Scientist: The target is a DUF7674 domain-containing protein from Enterobacterales. Its site mixes aromatic and aliphatic side chains with glycines and charged groups, so how does a binder cover the greasy parts while satisfying the polar ones?

The target sequence is: MTNDELIDKLNNFFPVFREIHGEHDGIYLIFGGFGTFFADLINLYGSGKVEEKSYFSQNIASIYKDEDILIKEIKNIFSFVDDLFLYQGDDVKDILNTCIFEAIMGSDYSYNLARKYLSKETYNHYLEITKRVI

The starting design, a 68-residue minibinder, is: MLQEIKNLANKLEELQQKGLTKKERGERYDEYVKERRKVVARNPDMTQAERMALKAAFQGFWPLVMKN

A model of the two together, with the target as the first chain:
Amino acid sequence: MTNDELIDKLNNFFPVFREIHGEHDGIYLIFGGFGTFFADLINLYGSGKVEEKSYFSQNIASIYKDEDILIKEIKNIFSFVDDLFLYQGDDVKDILNTCIFEAIMGSDYSYNLARKYLSKETYNHYLEITKRVI
Amino acid sequence: MLQEIKNLANKLEELQQKGLTKKERGERYDEYVKERRKVVARNPDMTQAERMALKAAFQGFWPLVMKN
Repeated sequence: MTNDELIDKLNNFFPVFREIHGEHDGIYLIFGGFGTFFADLINLYGSGKVEEKSYFSQNIASIYKDEDILIKEIKNIFSFVDDLFLYQGDDVKDILNTCIFEAIMGSDYSYNLARKYLSKETYNHYLEITKRVI
Repeated sequence: MLQEIKNLANKLEELQQKGLTKKERGERYDEYVKERRKVVARNPDMTQAERMALKAAFQGFWPLVMKN
């Protein structure tokens, strides 16, 4: 899968992110923003709070006020990440590591949700790359 | 490692310069990611807390870029 195909896939699957993030070039910048967006969703679901300083905070709180819509988006993002990790090459895995896993790491909410919604292989990789200690 | 983290933060600050095209910002961000990867590889004993500090620099950057 080329970088352009991967960006197109992201934008087609996650139109809310596409509308919020604007038009940027570069796959690491786009996926870095996606990882930040994902971290904000996870924090909203886990704590019920949105950080006042977060750029995404106003859009996320309004759009995802229904918890069922919020958890559905979180599940869809984990499914998207899992599929990329399991079936794509090392270039895509590097994007996942540096842009998504590192963006969402460190929160118990993140690890608890990842345990539920990633395959065991991808979850174990997430623990390993982020140095999660049991 | 402290100087390496400061260097990464400086690279992120440079991305906020006015007059950068979308292409230039993307290319410079690619360079930042490559250097961040090298810093992590050079510091295999980095704890999760230290990885979180590296993450925090990135989290502060993205909202500033999106405001423009």

Colleague: We can compare each variant with the current lead, the best design so far. The structures and outcomes are all computed rather than measured, so every effect on binding is a prediction.

Scientist: What does Arg51→Val do in the binder's third helix?

Colleague: It ranks worse. Arginine forms a salt bridge with target Glu102, lies against target Met105 and hydrogen-bonds to the backbone of target Ile129. The valine variant cannot be placed reliably, but a short, uncharged side chain presumably cannot replace those polar links.

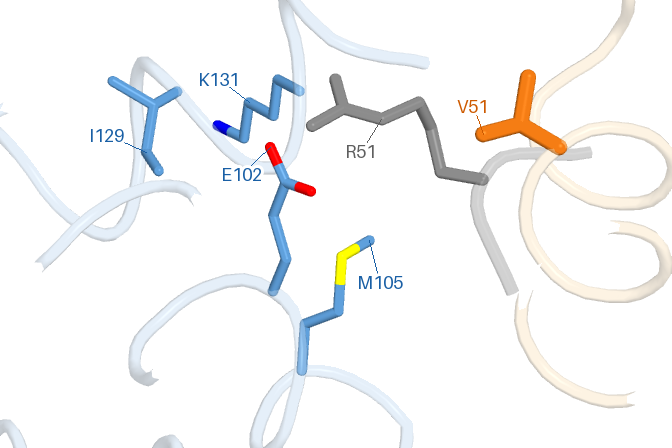
Arg51→Val, with the old side chain gray, the new one orange, and target Glu102, Met105, Ile129 and Lys131 blue. Only one of the repeated predictions is pictured each time, with dashes for its possible hydrogen bonds; the discussion ignores those that don't recur across predictions.

Scientist: And Phe58→Gln, farther along that helix?

Colleague: The ranking is about the same, so phenylalanine stays. Its ring rests on target Gly32, whereas glutamine only grazes target Thr98. That ring contact seems dispensable in this design.

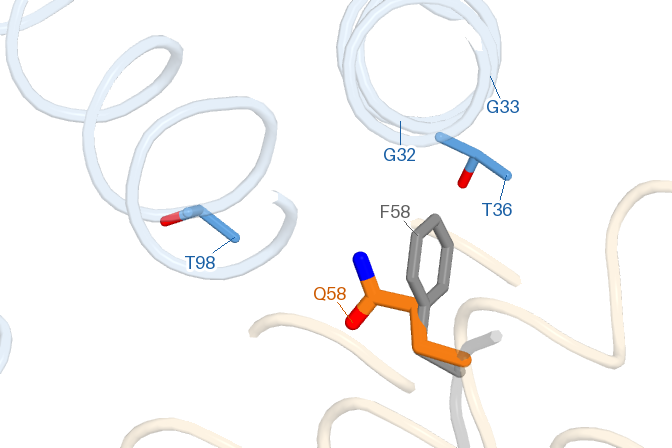
Phe58→Gln with target Gly32, Gly33, Thr36 and Thr98.

Scientist: What about Thr21→Ser/Arg37→Lys/Trp62→Tyr?

Colleague: This variant ranks better and becomes the current lead. Binder position 21, in a loop, has no steady contact either way. In the second helix, lysine keeps arginine's hydrogen bond to target Tyr28 and salt bridge with target Asp94. In the third, tryptophan covers target Leu29, Gly33, Thr36 and Phe56, while tyrosine touches target Gly33 and Tyr55 and hydrogen-bonds to target His21 and the Gly33 backbone. Binder Lys67 loses contact with target Tyr55. A ring bearing a hydroxyl may suit this partly polar patch, but no single replacement can be credited.

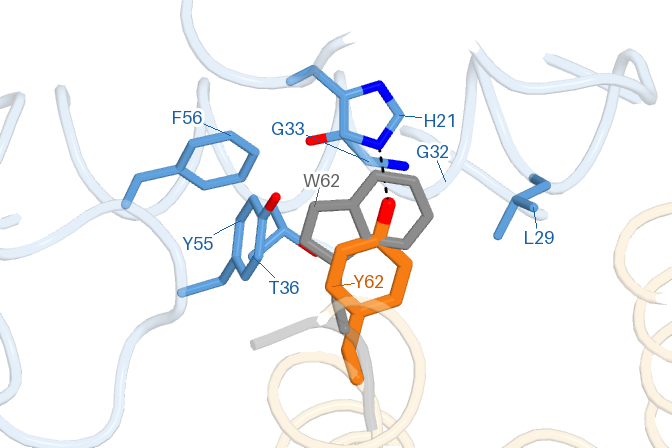
Trp62→Tyr with target residues including His21, Leu29, Gly33 and Tyr55.

Scientist: How does Tyr29→Ile fare, in the second helix?

Colleague: Worse than the current lead. The binder's tyrosine lies against target Tyr28 and Leu29, and with isoleucine no dependable bound arrangement emerges. A compact, branched side chain may be a poor substitute for that flat ring.

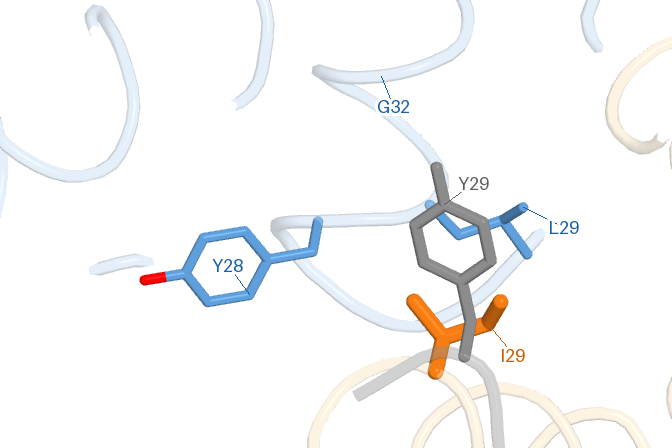
Tyr29→Ile with target Tyr28, Leu29 and Gly32.

Scientist: What happens with Lys22→Arg, near the start of that helix?

Colleague: The ranking hardly moves, and lysine is retained. Lysine touches target Asp25, while arginine reaches target Glu23, His24 and Asp25 and forms salt bridges with both acids. The added pairing brings no clear predicted gain, perhaps because water competes for these charges.

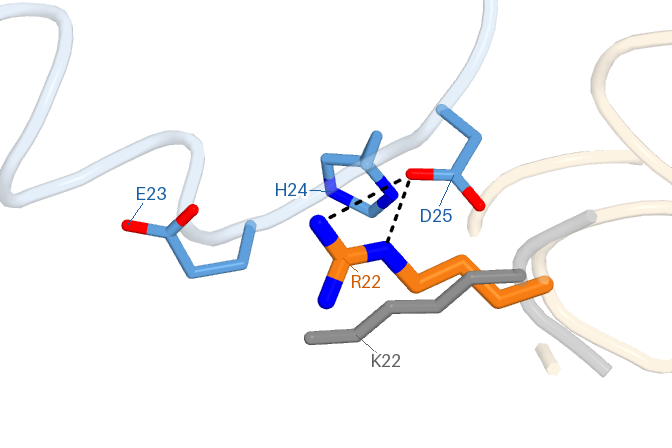
Lys22→Arg with target Glu23, His24 and Asp25.

Scientist: And Lys23→Met/Lys37→Glu/Gln48→Arg?

Colleague: Together they rank worse. Binder position 23, in the second helix, only brushes target Asp25 either way. Glutamate at 37 gives up the bonds to target Tyr28 and Asp94, touches target Thr98 and sits near the negative target Glu102. In the third helix, arginine at 48 keeps a hydrogen bond to the backbone of target Thr130, but loses one to target Tyr111 and approaches the positive target Arg132. Binder Lys55 also loses some contacts. Charge repulsion is a plausible cause, though the effects cannot be separated.

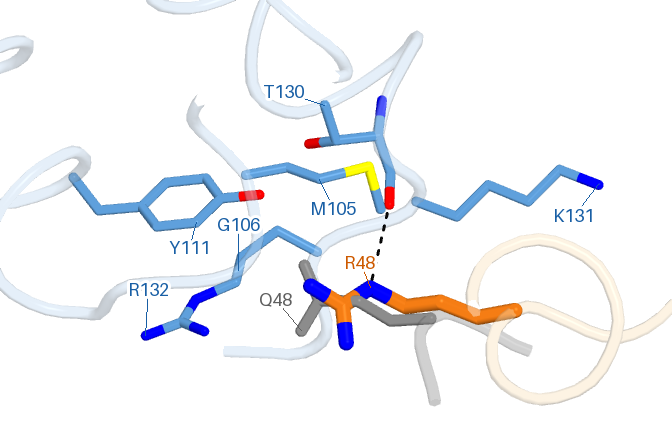
Gln48→Arg with target residues including Tyr111, Thr130, Lys131 and Arg132.

Scientist: What does Lys22→Glu do?

Colleague: That variant ranks worse. It trades contact with target Asp25 for a hydrogen bond to target His24. Since lysine and arginine perform alike here, the likely trouble is a negative charge near target Glu23 and Asp25.

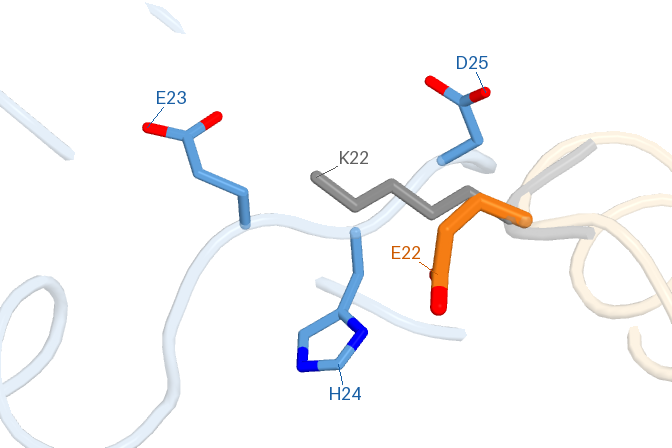
Lys22→Glu with target Glu23, His24 and Asp25.

Scientist: How about Asp30→Glu, in the second helix?

Colleague: It ranks better and is carried forward. Aspartate scarcely reaches target Tyr28, while glutamate, longer by one methylene, rests against it. Binder Val33 also gains contact with target Thr98, although binder Lys37 loses its hydrogen bond to target Tyr28 and binder Gln48 its packing against target Lys131. With the charge unchanged, extra reach may explain the gain.

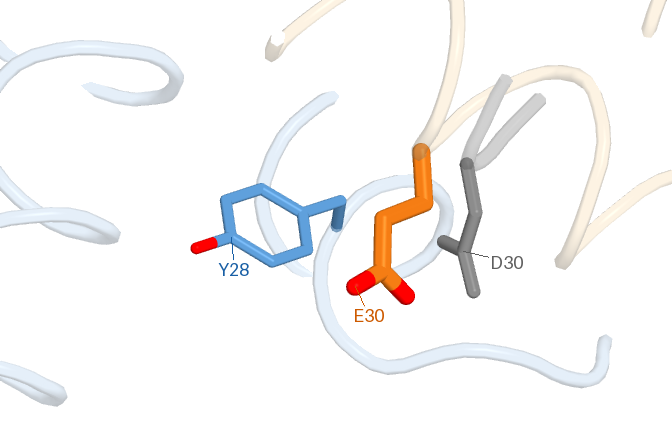
Asp30→Glu with target Tyr28.

Scientist: What comes of Met46→Ser/Gln59→Ile/Tyr62→Gln?

Colleague: A worse ranking. In the loop before the third helix, binder position 46 loses its backbone hydrogen bond to target Lys131. Within that helix, isoleucine at 59 loses glutamine's hydrogen bond to target Thr36. Glutamine at 62 merely skims target Thr36 and Tyr55, where tyrosine covers target Leu29, Gly32 and Gly33 and bonds to target His21. Losing the ring could well matter, but this variant does not isolate it.

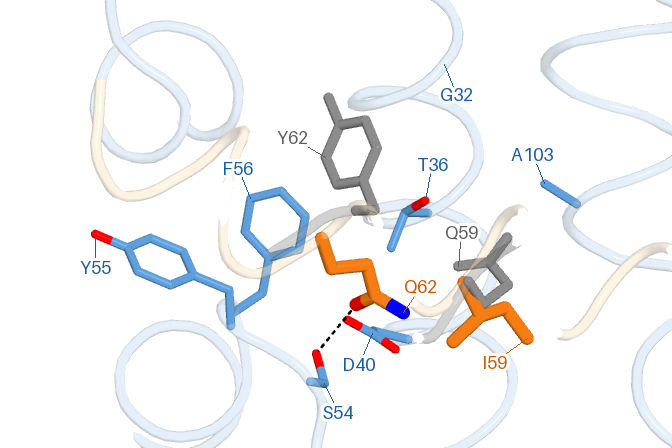
Tyr62→Gln/Gln59→Ile with target residues including Gly32, Thr36, Tyr55 and Phe56.

Scientist: And Lys55→Ala, in the third helix?

Colleague: Alanine ranks worse. Lysine hydrogen-bonds to the backbones of target Ala103 and Met105, while alanine just touches target Glu102, and several contacts shift elsewhere. Backbone carbonyls are good partners for an ammonium group, so losing that long donor is probably costly.

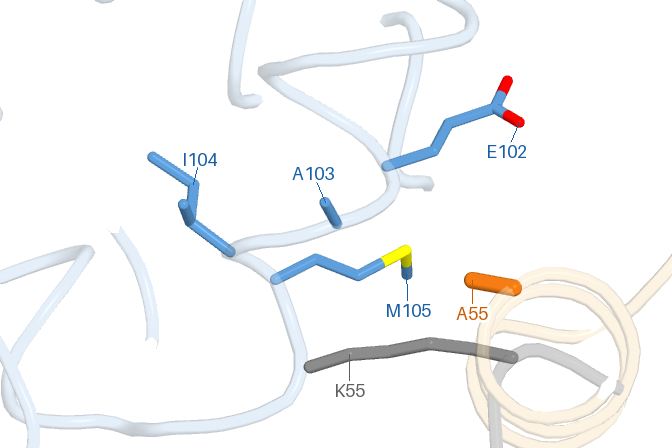
Lys55→Ala with target Glu102, Ala103, Ile104 and Met105.

Scientist: What about Met46→Leu, in the loop?

Colleague: It ranks far better and becomes the current lead. Methionine's backbone hydrogen-bonds to target Lys131, which leucine hardly touches. However, binder Asp45 gains a salt bridge with that lysine, and binder Arg36 and Lys37 settle against target Thr98 and Tyr28, respectively. Binder Arg25, Glu30 and Val33 lose contacts. Leucine's own contacts do not explain so large a gain; it may act by changing how the loop and helices sit.

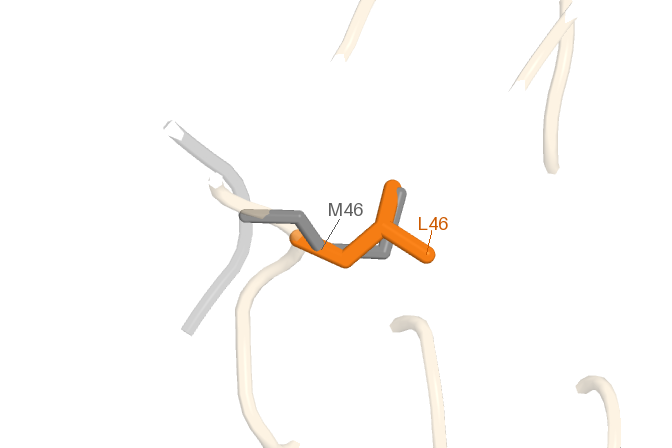
Met46→Leu, with the old binder laid onto the new pose and no target residue close enough to draw.

Scientist: How does Tyr29→Trp compare?

Colleague: It ranks far worse. Tryptophan keeps contact with target Leu29 but loses target Tyr28. Binder Lys37 also leaves target Tyr28, pairing with target Asp91, and binder Asp45 loses its salt bridge. As isoleucine also ranks worse, this position seems to need tyrosine's particular shape or hydroxyl more than hydrophobic bulk.

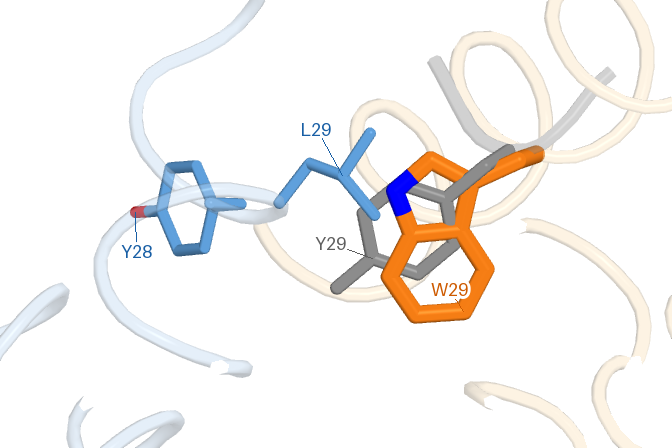
Tyr29→Trp with target Tyr28 and Leu29.

Scientist: And Tyr29→Ile/Arg36→Asn/Met52→Ile?

Colleague: The combination ranks far worse. In the current lead, binder Tyr29 meets target Tyr28 and Leu29, binder Arg36 in the second helix touches target Thr98 and pairs with target Glu102, and binder Met52 in the third rests on target Met105. The variant's placement is too uncertain to assign contacts. Tyr29→Ile alone is unfavorable in an earlier lead, but the share of the other replacements is unknown.

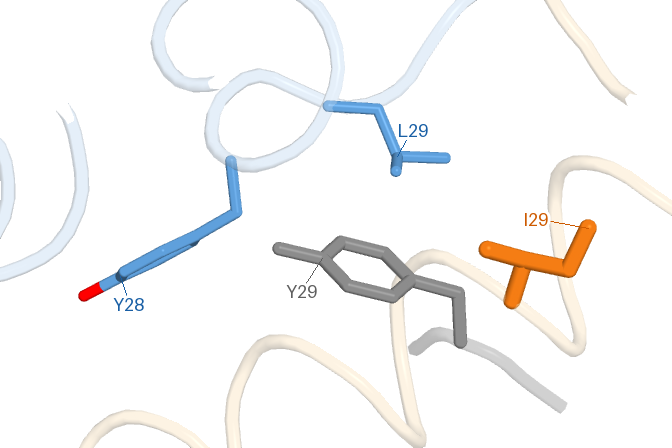
Tyr29→Ile with target Tyr28 and Leu29.

Scientist: What does Gln48→Met do?

Colleague: Methionine ranks far worse. Both side chains only graze target Met105 and Thr130, and glutamine also brushes target Lys131, so local contacts explain little. The contacts that binder Arg36, Lys37 and Asp45 gain with Met46→Leu all disappear while others return, suggesting a wider shift.

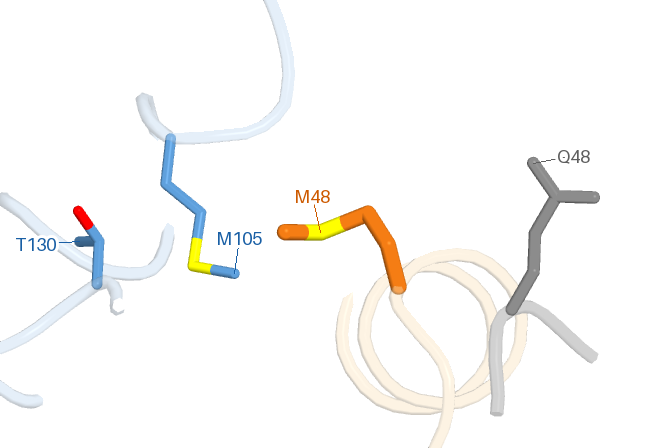
Gln48→Met with target Met105 and Thr130, the old binder laid onto the new pose.

Scientist: What about Val33→Tyr/Arg36→Asn/Phe61→Val?

Colleague: This variant ranks far worse, and the binder sits differently. In the second helix, valine at 33 touches target Tyr28, while tyrosine also reaches target Leu29 and Gly32. Asparagine at 36 loses target Thr98 and Glu102, and valine at 61, in the third helix, loses a faint contact with target Leu29. Both variants containing Arg36→Asn fare badly, which hints that its salt bridge matters without isolating it.

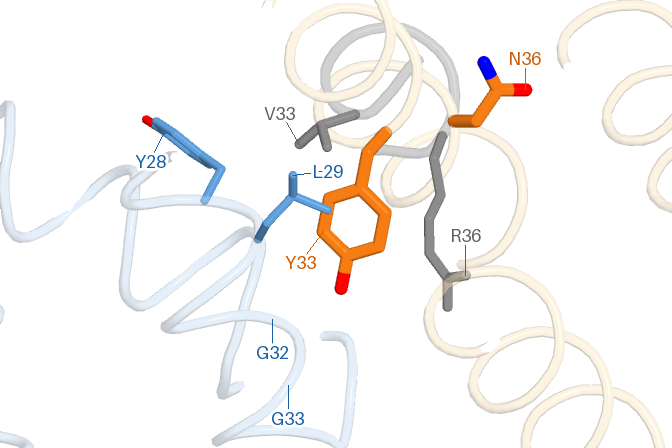
Val33→Tyr/Arg36→Asn with target Tyr28, Leu29, Gly32 and Gly33, the old binder laid onto the new pose.

Scientist: And Lys55→Tyr?

Colleague: The ranking is far worse. Tyrosine lies against target Glu102 and Met105 but lacks lysine's hydrogen bonds to the backbones of target Ala103 and Met105. Binder Asp45 again loses its salt bridge. With both a small and a large replacement ranking worse, lysine's flexible, charged tip is probably what counts.

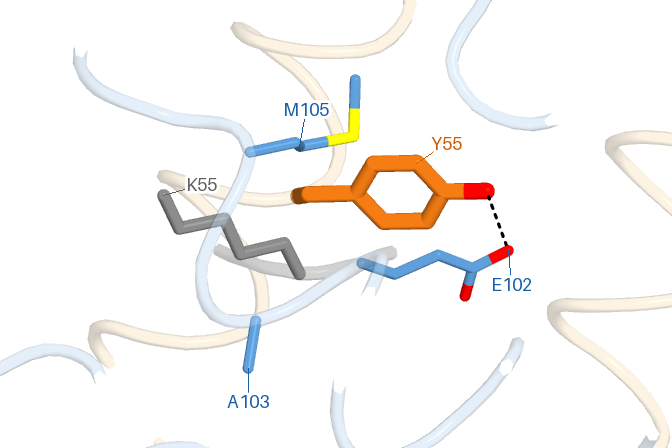
Lys55→Tyr with target Glu102, Ala103 and Met105.

Scientist: Which design is best overall?

Colleague: The one carrying Thr21→Ser/Asp30→Glu/Arg37→Lys/Met46→Leu/Trp62→Tyr. It ranks far better than the start, and its interface is predicted with confidence.

Its sequence is: MLQEIKNLANKLEELQQKGLSKKERGERYEEYVKERKKVVARNPDLTQAERMALKAAFQGFYPLVMKN

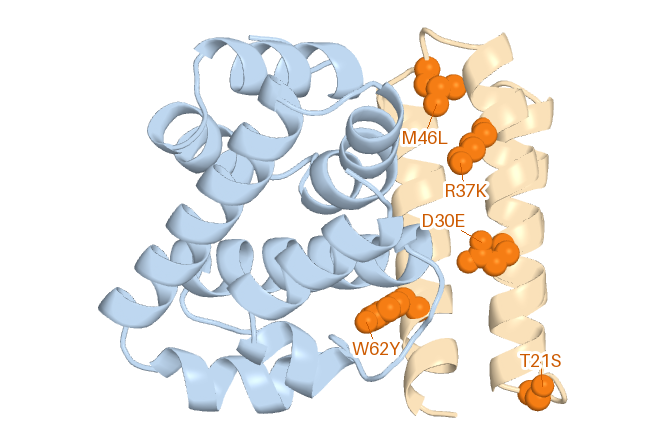
The whole final complex, with the target pale blue, the binder pale orange and the side chains that differ from the start as orange spheres.

Scientist: So what does this target want from a binder?

Colleague: The predictions favor long, positive side chains around target Glu102 and the nearby backbone: binder Arg51 and Lys55 and, less certainly, Arg36. They favor tyrosine at binder position 29, against target Tyr28 and Leu29. Binder Tyr62 covers target Leu29, Gly33, Tyr55 and Phe56, though its support comes only from combined replacements. Binder Glu30, Leu46 and Gln48 are also preferred despite little direct contact in the final model, the latter two possibly by helping binder Asp45 pair with target Lys131.

On the binder, the predictions argue against an acid at 22, isoleucine or tryptophan at 29, methionine at 48, and removing the charged tips at 51 or 55. More tentatively, they disfavor placing like charges beside target Glu102 or Arg132.